# An antibody against a bacterial CdiA-CT RNase A domain

The surface our antibody covers has a helix on one side and a set of strands and loops on the other. It belongs to a bacterial CdiA-CT RNase A domain-containing protein. All the structures and binding outcomes we will discuss are computed predictions, not measurements.

Here is the target: MPITVAGDDLNVKSVDWDHLLTQHGLEGCNAAMTSGWQRKSKWYDAKGEEGIKEEVNRAFDMFRQHAKQQGTVTLQQDGDGRSVVDVDVQEAVGTGLSGSQTTHVRLVLEVKHSGDTHIVTAFPL

And here is the starting antibody Fv: VH: EVQLVESGGGLVQPGGSLRLSCAASGFTFDLHYIHWVRQAPGKGLEWVARIYADYDATRYADSVKGRFTISADTSKNTAYLQMNSLRAEDTAVYYCSRYDPFQPGKLDVWGQGTLVTVSS VL: DIQMTQSPSSLSASVGDRVTITCRASQDISNYLAWYQQKPGKAPKLLIYSADKLESGVPSRFSGSRSGTDFTLTISSLQPEDFATYYCQQSLSVPFTFGQGTKVEIK

In silico complex, binder last:
Amino acid sequence: MPITVAGDDLNVKSVDWDHLLTQHGLEGCNAAMTSGWQRKSKWYDAKGEEGIKEEVNRAFDMFRQHAKQQGTVTLQQDGDGRSVVDVDVQEAVGTGLSGSQTTHVRLVLEVKHSGDTHIVTAFPL
Amino acid sequence: EVQLVESGGGLVQPGGSLRLSCAASGFTFDLHYIHWVRQAPGKGLEWVARIYADYDATRYADSVKGRFTISADTSKNTAYLQMNSLRAEDTAVYYCSRYDPFQPGKLDVWGQGTLVTVSS
Amino acid sequence: DIQMTQSPSSLSASVGDRVTITCRASQDISNYLAWYQQKPGKAPKLLIYSADKLESGVPSRFSGSRSGTDFTLTISSLQPEDFATYYCQQSLSVPFTFGQGTKVEIK
């Protein structure tokens, strides 16, 4: 199920900020109530909502520039039509699934053949 | 063939300035971070600075902060290290290396280095 | 800053020996650890990345492992070309610090 798009055509049409910040945002008291909460990746509290948005936008811009330099980019899609891109921003951004700090951001994208892109979520990997 | 070539090293007096170049060939360095790593004679490796060419995404070691500036010219596939207010302890072989932000964290290609000597 | 304490500083070994070099991080660095080999007058060469992954073209006698903040480079059977200085480097947090190095010499 790969999709190939021209790098010059990649653009963000929308971001599910509510989902992203609710699932991976600042530490919340009720997230600690589930047995899996420590395994859920979390952005650093010190970044704040705006800092998290800046990191997500930067990670996507790095991917966009990468795709532009390649001419085209081919992404694997899952059964829901979603693609994953991992970007190393070379600064610790939060804790990943293991609970250890990470410099990697995972972008979960819905990319159309037009290049129009929805960011479904993004999180420290 | 993927290569990085450093140039611009030489002898300079304390307080002087020097500009190093890191020329990339066989790949587009716009897709990579470029790091500078130095090694004083008989000593170990010391990380100095890195840049991602499309952004002002620069970081510096504390020992050089305020004195060194890393930059890039994407039209020439070249990174630069402008070194000002040089001190004797900056004497080293300076290497550049690349890092792909879309692969596991590694400095996989290194130049052969350029020697900077800061001496009266 | 994250300190990388490497041991031993030097060792003497014979061809065929099993060699172990240790690097300890001053705080958790996950798997953001690489091992480099450097021969006199040459640039460093990547051996191991992500703590335990072998770089392409590097002989399988090299391996890396992690236990918490302790990282180990192992050479299972030392060869004449393995006499060099070895460095670990963390890449989690700026500055991306190196260990002080381990010189492996022929006995």
């Amino acid at each position: 199920m790969p999709i190939t798009v021209a790098g010059d055509d990649l653009n963000v049409k929308s971001v599910d900020w509510d989902h992203l910040l609710t699932q991976h945002g600042l530490e919340g008291c009720n997230a600690a109530m589930t047995s899996g909460w420590q395994r859920k990746s979390k952005w650093y509290d010190a970044k704040g909502e705006e800092g998290i948005k800046e990191e997500v936008n930067r990670a996507f811009d790095m991917f966009r520039q990468h795709a532009k330099q390649q001419g085209t980019v081919t992404l694997q899609q899952d059964g829901d039509g979603r693609s994953v891109v991992d970007v190393d921003v070379q600064e610790a951004v939060g804790t990943g699934l293991s609970g250890s700090q990470t410099t990697h951001v995972r972008l979960v994208l819905e990319v159309k053949h037009s290049g129009d892109t929805h960011i479904v979520t993004a999180f420290p990997l | 063939e993927v290569q990085l070539v450093e140039s611009g090293g030489g002898l300079v007096q304390p307080g002087g300035s020097l500009r190093l170049s890191c020329a990339a060939s066989g790949f587009t360095f716009d897709l990579h971070y470029i790091h500078w790593v130095r090694q004083a004679p008989g000593k170990g490796l010391e990380w100095v600075a890195r840049i991602y060419a499309d952004y002002d995404a620069t970081r510096y070691a504390d020992s050089v902060k305020g004195r060194f500036t890393i930059s890039a010219d994407t039209s020439k596939n070249t990174a630069y290290l402008q070194m000002n207010s040089l001190r004797a302890e900056d004497t080293a072989v300076y290497y550049c290396s690349r890092y792909d932000p879309f692969q596991p964290g590694k400095l996989d290609v290194w130049g052969q280095g350029t020697l900077v000597t800061v001496s009266s | 800053d994250i300190q990388m304490t490497q041991s031993p500083s030097s060792l003497s070994a014979s061809v065929g020996d099993r060699v172990t070099i240790t690097c300890r991080a001053s705080q958790d660095i996950s798997n953001y650890l690489a091992w480099y080999q450097q021969k006199p007058g040459k640039a460093p060469k990547l051996l191991i990345y992500s703590a335990d992954k072998l770089e392409s073209g590097v002989p399988s006698r090299f391996s890396g492992s992690r236990s918490g903040t302790d990282f180990t480079l192992t050479i299972s059977s030392l060869q004449p070309e393995d006499f060099a200085t070895y460095y670990c480097q963390q890449s989690l947090s700026v500055p991306f610090t190196f260990g002080q190095g381990t010189k492996v010499e022929i006995k």

Numbering is sequential along each chain, and antibody residues are always marked heavy or light. The heavy chain covers the target's helix around Met62 and its stretch from Val87 to Glu91. The light chain mainly meets target Ser100 through His104. We compare each candidate with the running best, beginning with this design.

## Heavy Y33F / light F96N

Heavy Tyr33 rests against target Met62, Val89 and Gln90, and hydrogen-bonds to the backbone of target Asp88 and Val89. Light Phe96 leans on target Gln90.

Together, the swaps are predicted to stabilize the complex, and we keep both. Heavy Phe33 retains the packing without the hydrogen bonds, while light Asn96 makes no steady contact. The hydroxyl seems dispensable, but the contacts don't explain the gain.

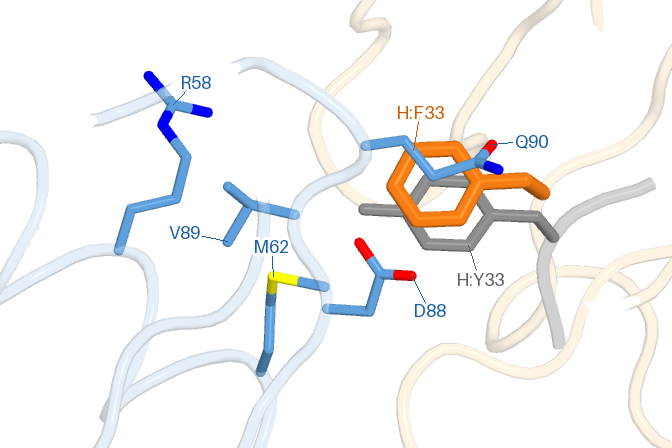
Heavy Y33F near target Met62, Asp88, Val89 and Gln90, with the old side chain gray, the new one orange and target residues blue. Each close-up shows one of several predicted models, with close polar atoms joined by dashes; some don't hold up in repeat predictions, and the text doesn't count them.

## Heavy Y99H / heavy P101R

Heavy Tyr99 hydrogen-bonds to target Asp88 and packs against it and Gln90. Heavy Pro101 touches target Met62 and shares a backbone hydrogen bond with Asp88.

This pair is predicted to destabilize the complex severely, so we drop it. No reliable binding pose emerges. Histidine may be too short to replace the tyrosine's bond, or arginine may crowd the site.

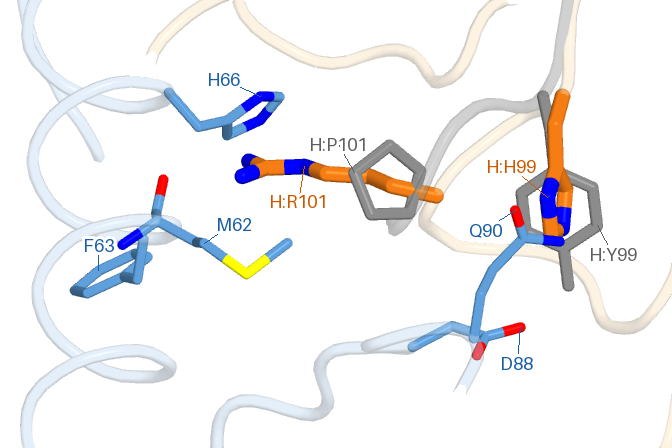
Heavy Y99H and P101R laid onto the earlier design's pose, near target Met62, His66, Asp88 and Gln90.

## Heavy P101V / light V94L

Heavy Pro101 again sits by target Met62 and Asp88, while light Val94 has no lasting contact.

The prediction is a more stable complex, and this becomes the running best. Heavy Val101 keeps the backbone bond and packs against target Val87 and Asp88. Light Leu94 reaches target Gln90, perhaps thanks to its extra length. Nearby, the light-chain hydrogen bonds rearrange, with light Ser91 gaining one to target His104. Either swap could be responsible.

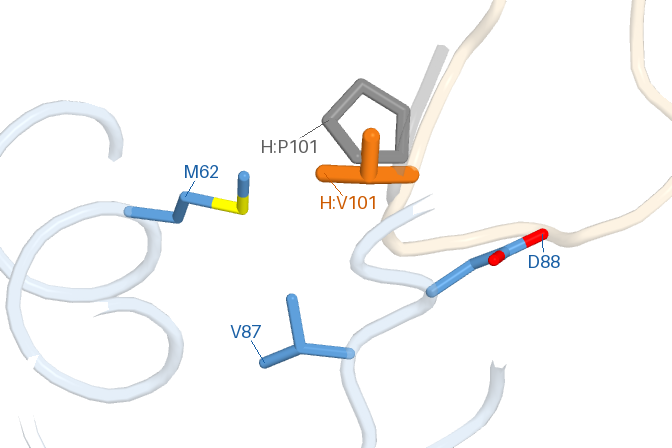
Heavy P101V beside target Met62, Val87 and Asp88.

## Light Y32K / light L92H

Light Tyr32 lies against target His104. Light Leu92 packs on target Gln101 and Thr102, and its backbone bonds to Thr103.

Predicted stability is essentially unchanged, and the running best stands. Light Lys32 still touches target His104 and bonds to the Leu125 backbone. Light His92 adds hydrogen bonds to target Ser100, Gln101 and Thr102, but heavy Phe102 loses target Met62. Gains and losses may cancel.

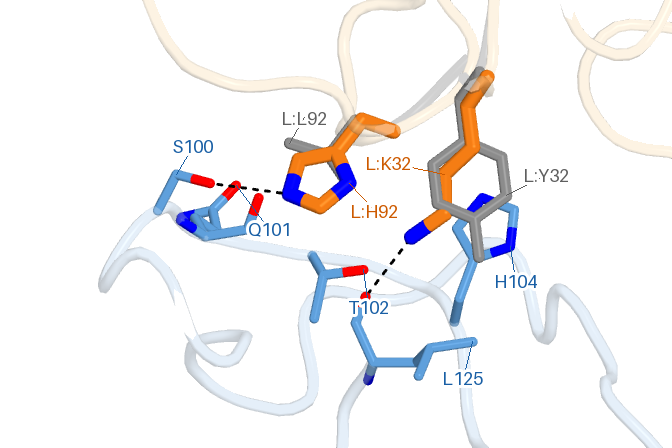
Light Y32K and L92H among target Ser100, Gln101, Thr102, His104 and Leu125.

## Heavy F33Y / light S93G

Heavy Phe33 covers target Met62, Val89 and Gln90. Light Ser93 only grazes target Gln101 through Thr103.

These swaps are predicted to destabilize the complex and are set aside. Heavy Tyr33 regains a bond to the target Val89 backbone, and light Gly93 just brushes target Thr103. Burying the hydroxyl may cost more than its bond repays, or glycine may loosen the loop.

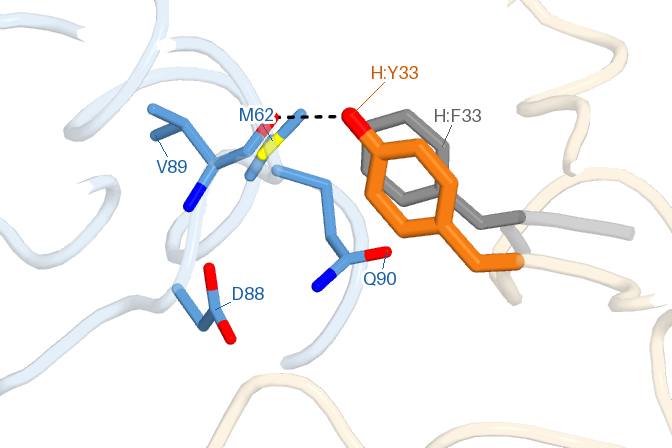
Heavy F33Y next to target Met62, Asp88, Val89 and Gln90.

## Heavy F33Y / heavy Y99H

Both original rings touch target Gln90, and heavy Tyr99 also hydrogen-bonds to target Asp88.

We see a large predicted destabilization, and keep neither swap. There is no dependable pose. Both candidates carrying heavy His99 behave this way, whereas heavy Tyr33 has held a pose before, so suspicion falls on losing heavy Tyr99.

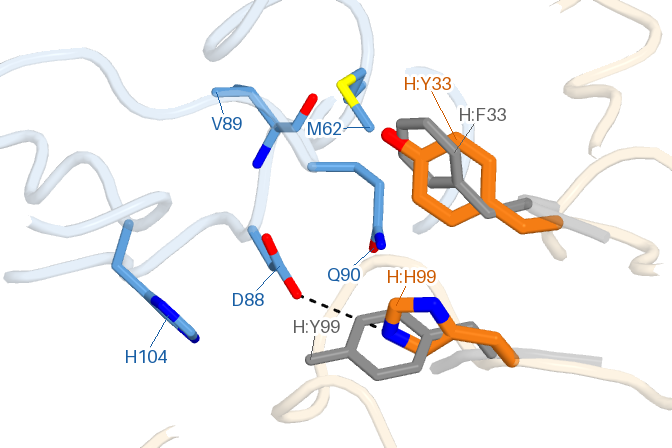
Heavy F33Y and Y99H with target Met62, Asp88, Val89 and Gln90.

## Heavy F102K / light S93L

Heavy Phe102 nestles among target Met62, Phe63, His66 and Val87. Light Ser93 skims target Gln101 through Thr103.

The complex is predicted to be far less stable, and we move on without these swaps. The antibody finds no convincing pose. A charged lysine probably suits that largely hydrophobic pocket poorly, though light Leu93 may contribute.

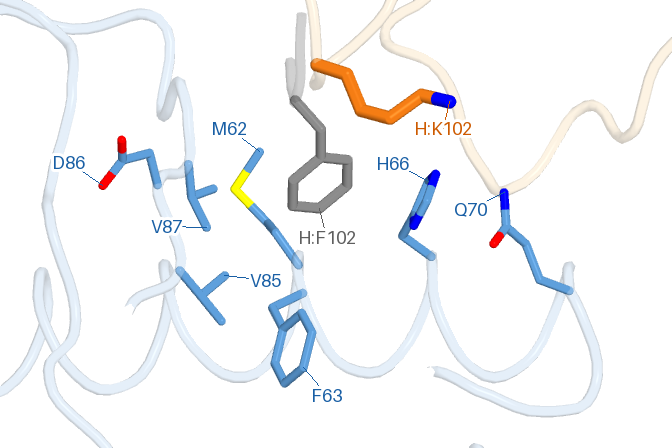
Heavy F102K by target Met62, Phe63, His66 and Val87.

## Heavy R59H / heavy P104L

Heavy Arg59 forms a salt bridge with target Glu91, and heavy Pro104 packs against target His104.

This candidate is predicted to destabilize the complex, so the running best stays. Heavy His59 makes no steady contact, and heavy Leu104 only grazes target Asp86 and His104. Heavy Arg50 also loses its salt bridge to target Glu91, and heavy Phe102 slips off target Met62. Lost charge pairing is a plausible cause, as is replacing the rigid proline.

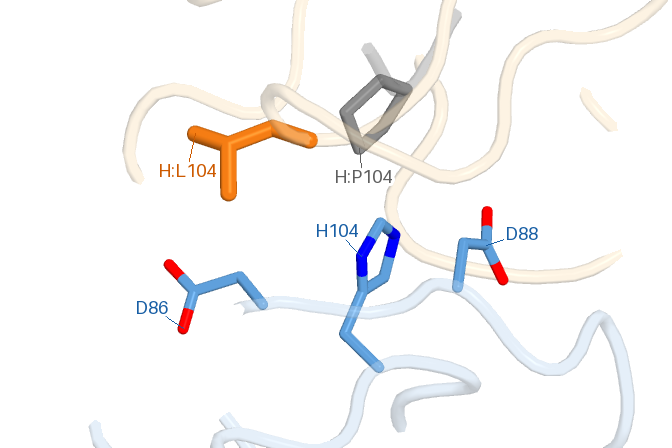
Heavy P104L near target Asp86, Asp88 and His104.

## Heavy F102S / light L94I

Heavy Phe102 fills the pocket by target Met62 and Phe63, and light Leu94 touches target Gln90.

A steep drop in predicted stability rules this pair out. With no trustworthy pose, we can only infer that serine leaves the pocket empty. The isoleucine's effect can't be separated.

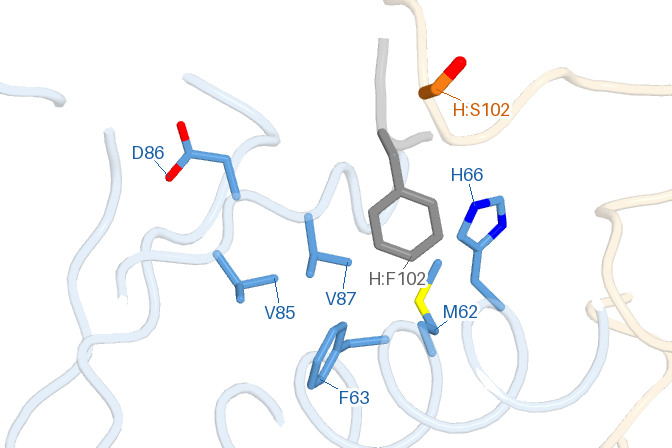
Heavy F102S facing target Met62, Phe63, His66 and Val87.

## Heavy F102S / light Y32K

Here the same heavy Phe102 swap accompanies a change at light Tyr32, the neighbor of target His104.

The combination is predicted to destabilize the complex greatly and is discarded. Again no pose is reliable. Light Lys32 was tolerated alongside light His92, which makes the missing phenylalanine the likelier cause.

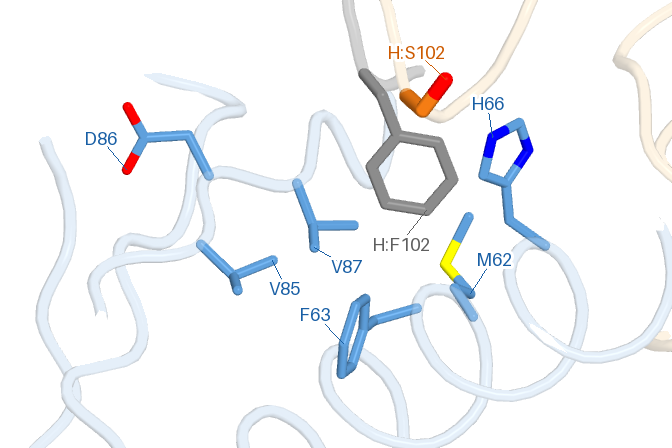
Heavy F102S with target Met62, Phe63, His66, Val85 and Val87.

## Heavy L31N / heavy H32N

On the target helix, heavy Leu31 rests against Gln65, while heavy His32 brushes Gln69.

Predicted stability falls sharply, and neither asparagine stays. No credible pose remains. Such light contacts don't readily explain the loss, though these residues may help shape their loop.

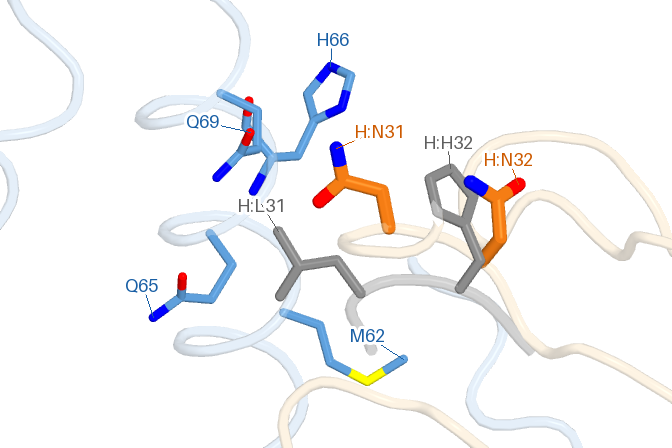
Heavy L31N and H32N along target Met62, Gln65, His66 and Gln69.

## Heavy Y52I / heavy P104Y

Heavy Tyr52 lies against target Met62, and heavy Pro104 against target His104.

These swaps are predicted to destabilize the complex badly, leaving the running best in place. The pose becomes uncertain. Isoleucine may cover the methionine less well than a flat ring, or the loop may need its proline, whose earlier replacement also accompanied a loss.

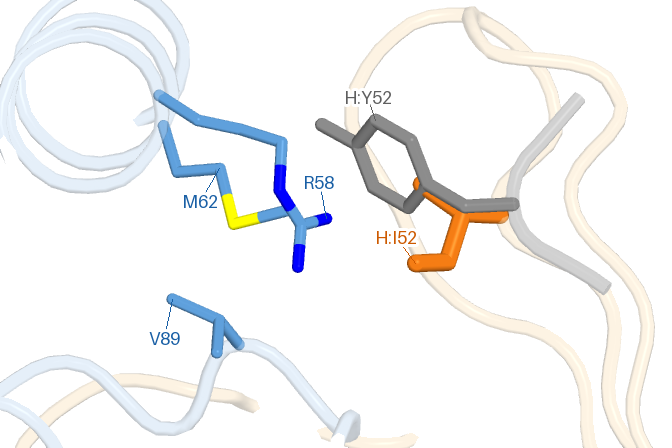
Heavy Y52I near target Arg58, Met62 and Val89.

## Light Y32E / light L92G

Light Tyr32 contacts target His104, while light Leu92 packs and bonds along target Gln101 through Thr103.

The predicted destabilization is large, and we keep neither. This time a pose survives. Light Glu32 still touches target His104, but light Gly92 loses the packing and backbone bonds, and light Asp28 loses its backbone bond to target Ser100. Glycine may leave the loop too flexible to hold this strand, although the new negative charge could also matter.

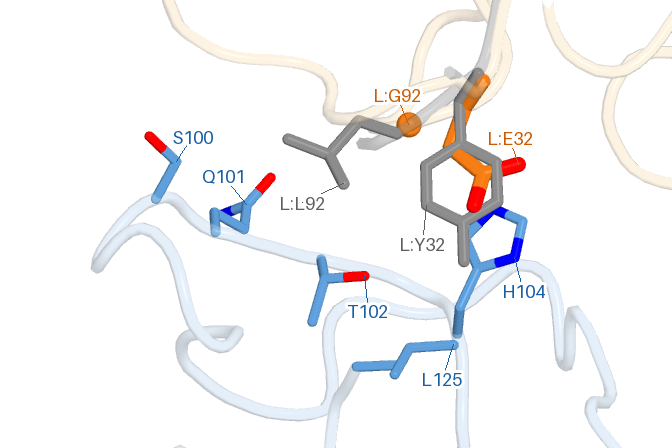
Light Y32E and L92G beside target Ser100, Gln101, Thr102, His104 and Leu125.

## Heavy L31S / heavy F102W

Heavy Leu31 touches target Gln65, and heavy Phe102 sits between the target's helix and Val87.

The candidate is predicted to be much less stable and is not carried forward. It yields no dependable pose. Tryptophan may be too large for the pocket, but both candidates lacking heavy Leu31 also lose their pose, so the cause is ambiguous.

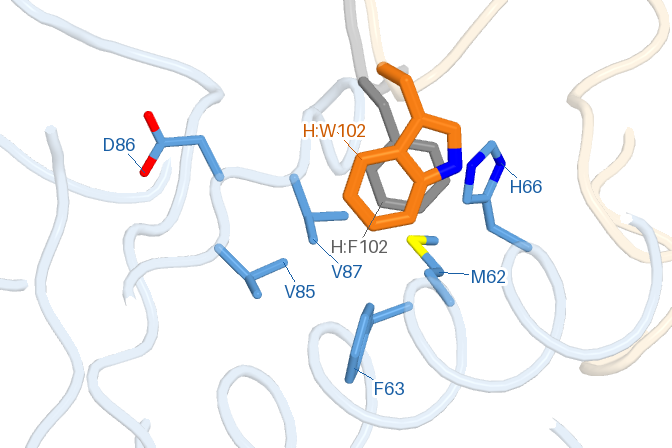
Heavy F102W among target Met62, Phe63, His66, Val85 and Val87.

## Heavy V101P / light L92H

Heavy Val101 packs against target Val87 and Asp88. Light Leu92 lies along target Gln101 through Thr103.

This pairing is predicted to stabilize the complex and becomes the running best. The restored heavy Pro101 touches target Met62 and keeps the backbone bond to Asp88, while heavy Phe102 gains target Val85. Light His92 preserves the bonds to target Thr103, packs on Ser100 and Thr102, and bonds to the backbones of Gln101 and Leu125. A polar ring may suit this polar edge, but it brought no net gain alongside light Lys32, so proline may share the credit.

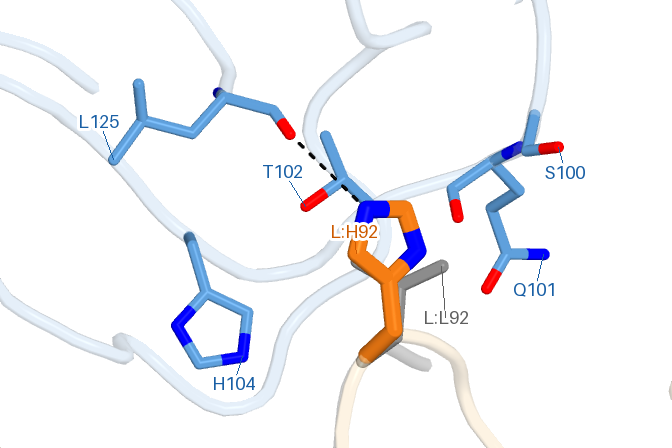
Light L92H against target Ser100, Gln101, Thr102, His104 and Leu125.

## What this target wants

That candidate is our best overall: VH: EVQLVESGGGLVQPGGSLRLSCAASGFTFDLHFIHWVRQAPGKGLEWVARIYADYDATRYADSVKGRFTISADTSKNTAYLQMNSLRAEDTAVYYCSRYDPFQPGKLDVWGQGTLVTVSS VL: DIQMTQSPSSLSASVGDRVTITCRASQDISNYLAWYQQKPGKAPKLLIYSADKLESGVPSRFSGSRSGTDFTLTISSLQPEDFATYYCQQSHSLPNTFGQGTKVEIK

It carries heavy Y33F and light L92H/V94L/F96N, and is predicted to form a far more stable complex than the start, with a confidently modelled interface.

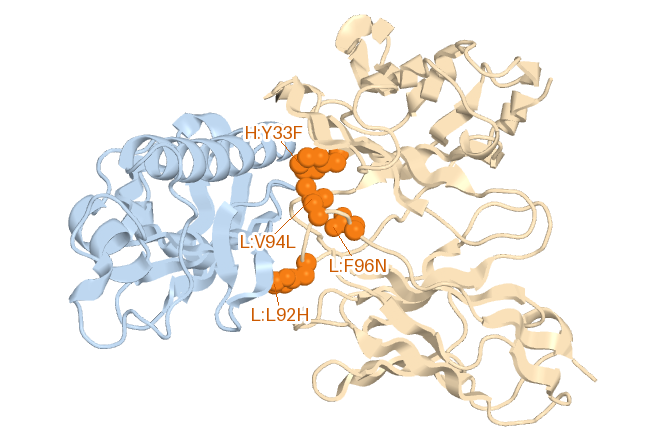
The whole final complex, with the target pale blue, the antibody pale orange and side chains that differ from the start as orange spheres.

Because the swaps come in pairs, our lessons about single positions are inferences. On the heavy chain, the predictions favor Phe102 in the hydrophobic pocket, with Phe33 and Tyr52 covering target Met62 and Leu31 against the helix. They favor heavy Tyr99 bonding to target Asp88, a compact proline or valine at heavy 101, and heavy Arg50 and Arg59 pairing with target Glu91.

On the light chain, they favor His92 bonding to the target backbone, Tyr32 against target His104, and Leu94 and Asn96 at target Gln90, to which the asparagine now hydrogen-bonds.

They argue against charged, tiny or oversized side chains at heavy 102, histidine at heavy 59 or 99, replacing heavy Pro104, and glycine at light 92 or 93.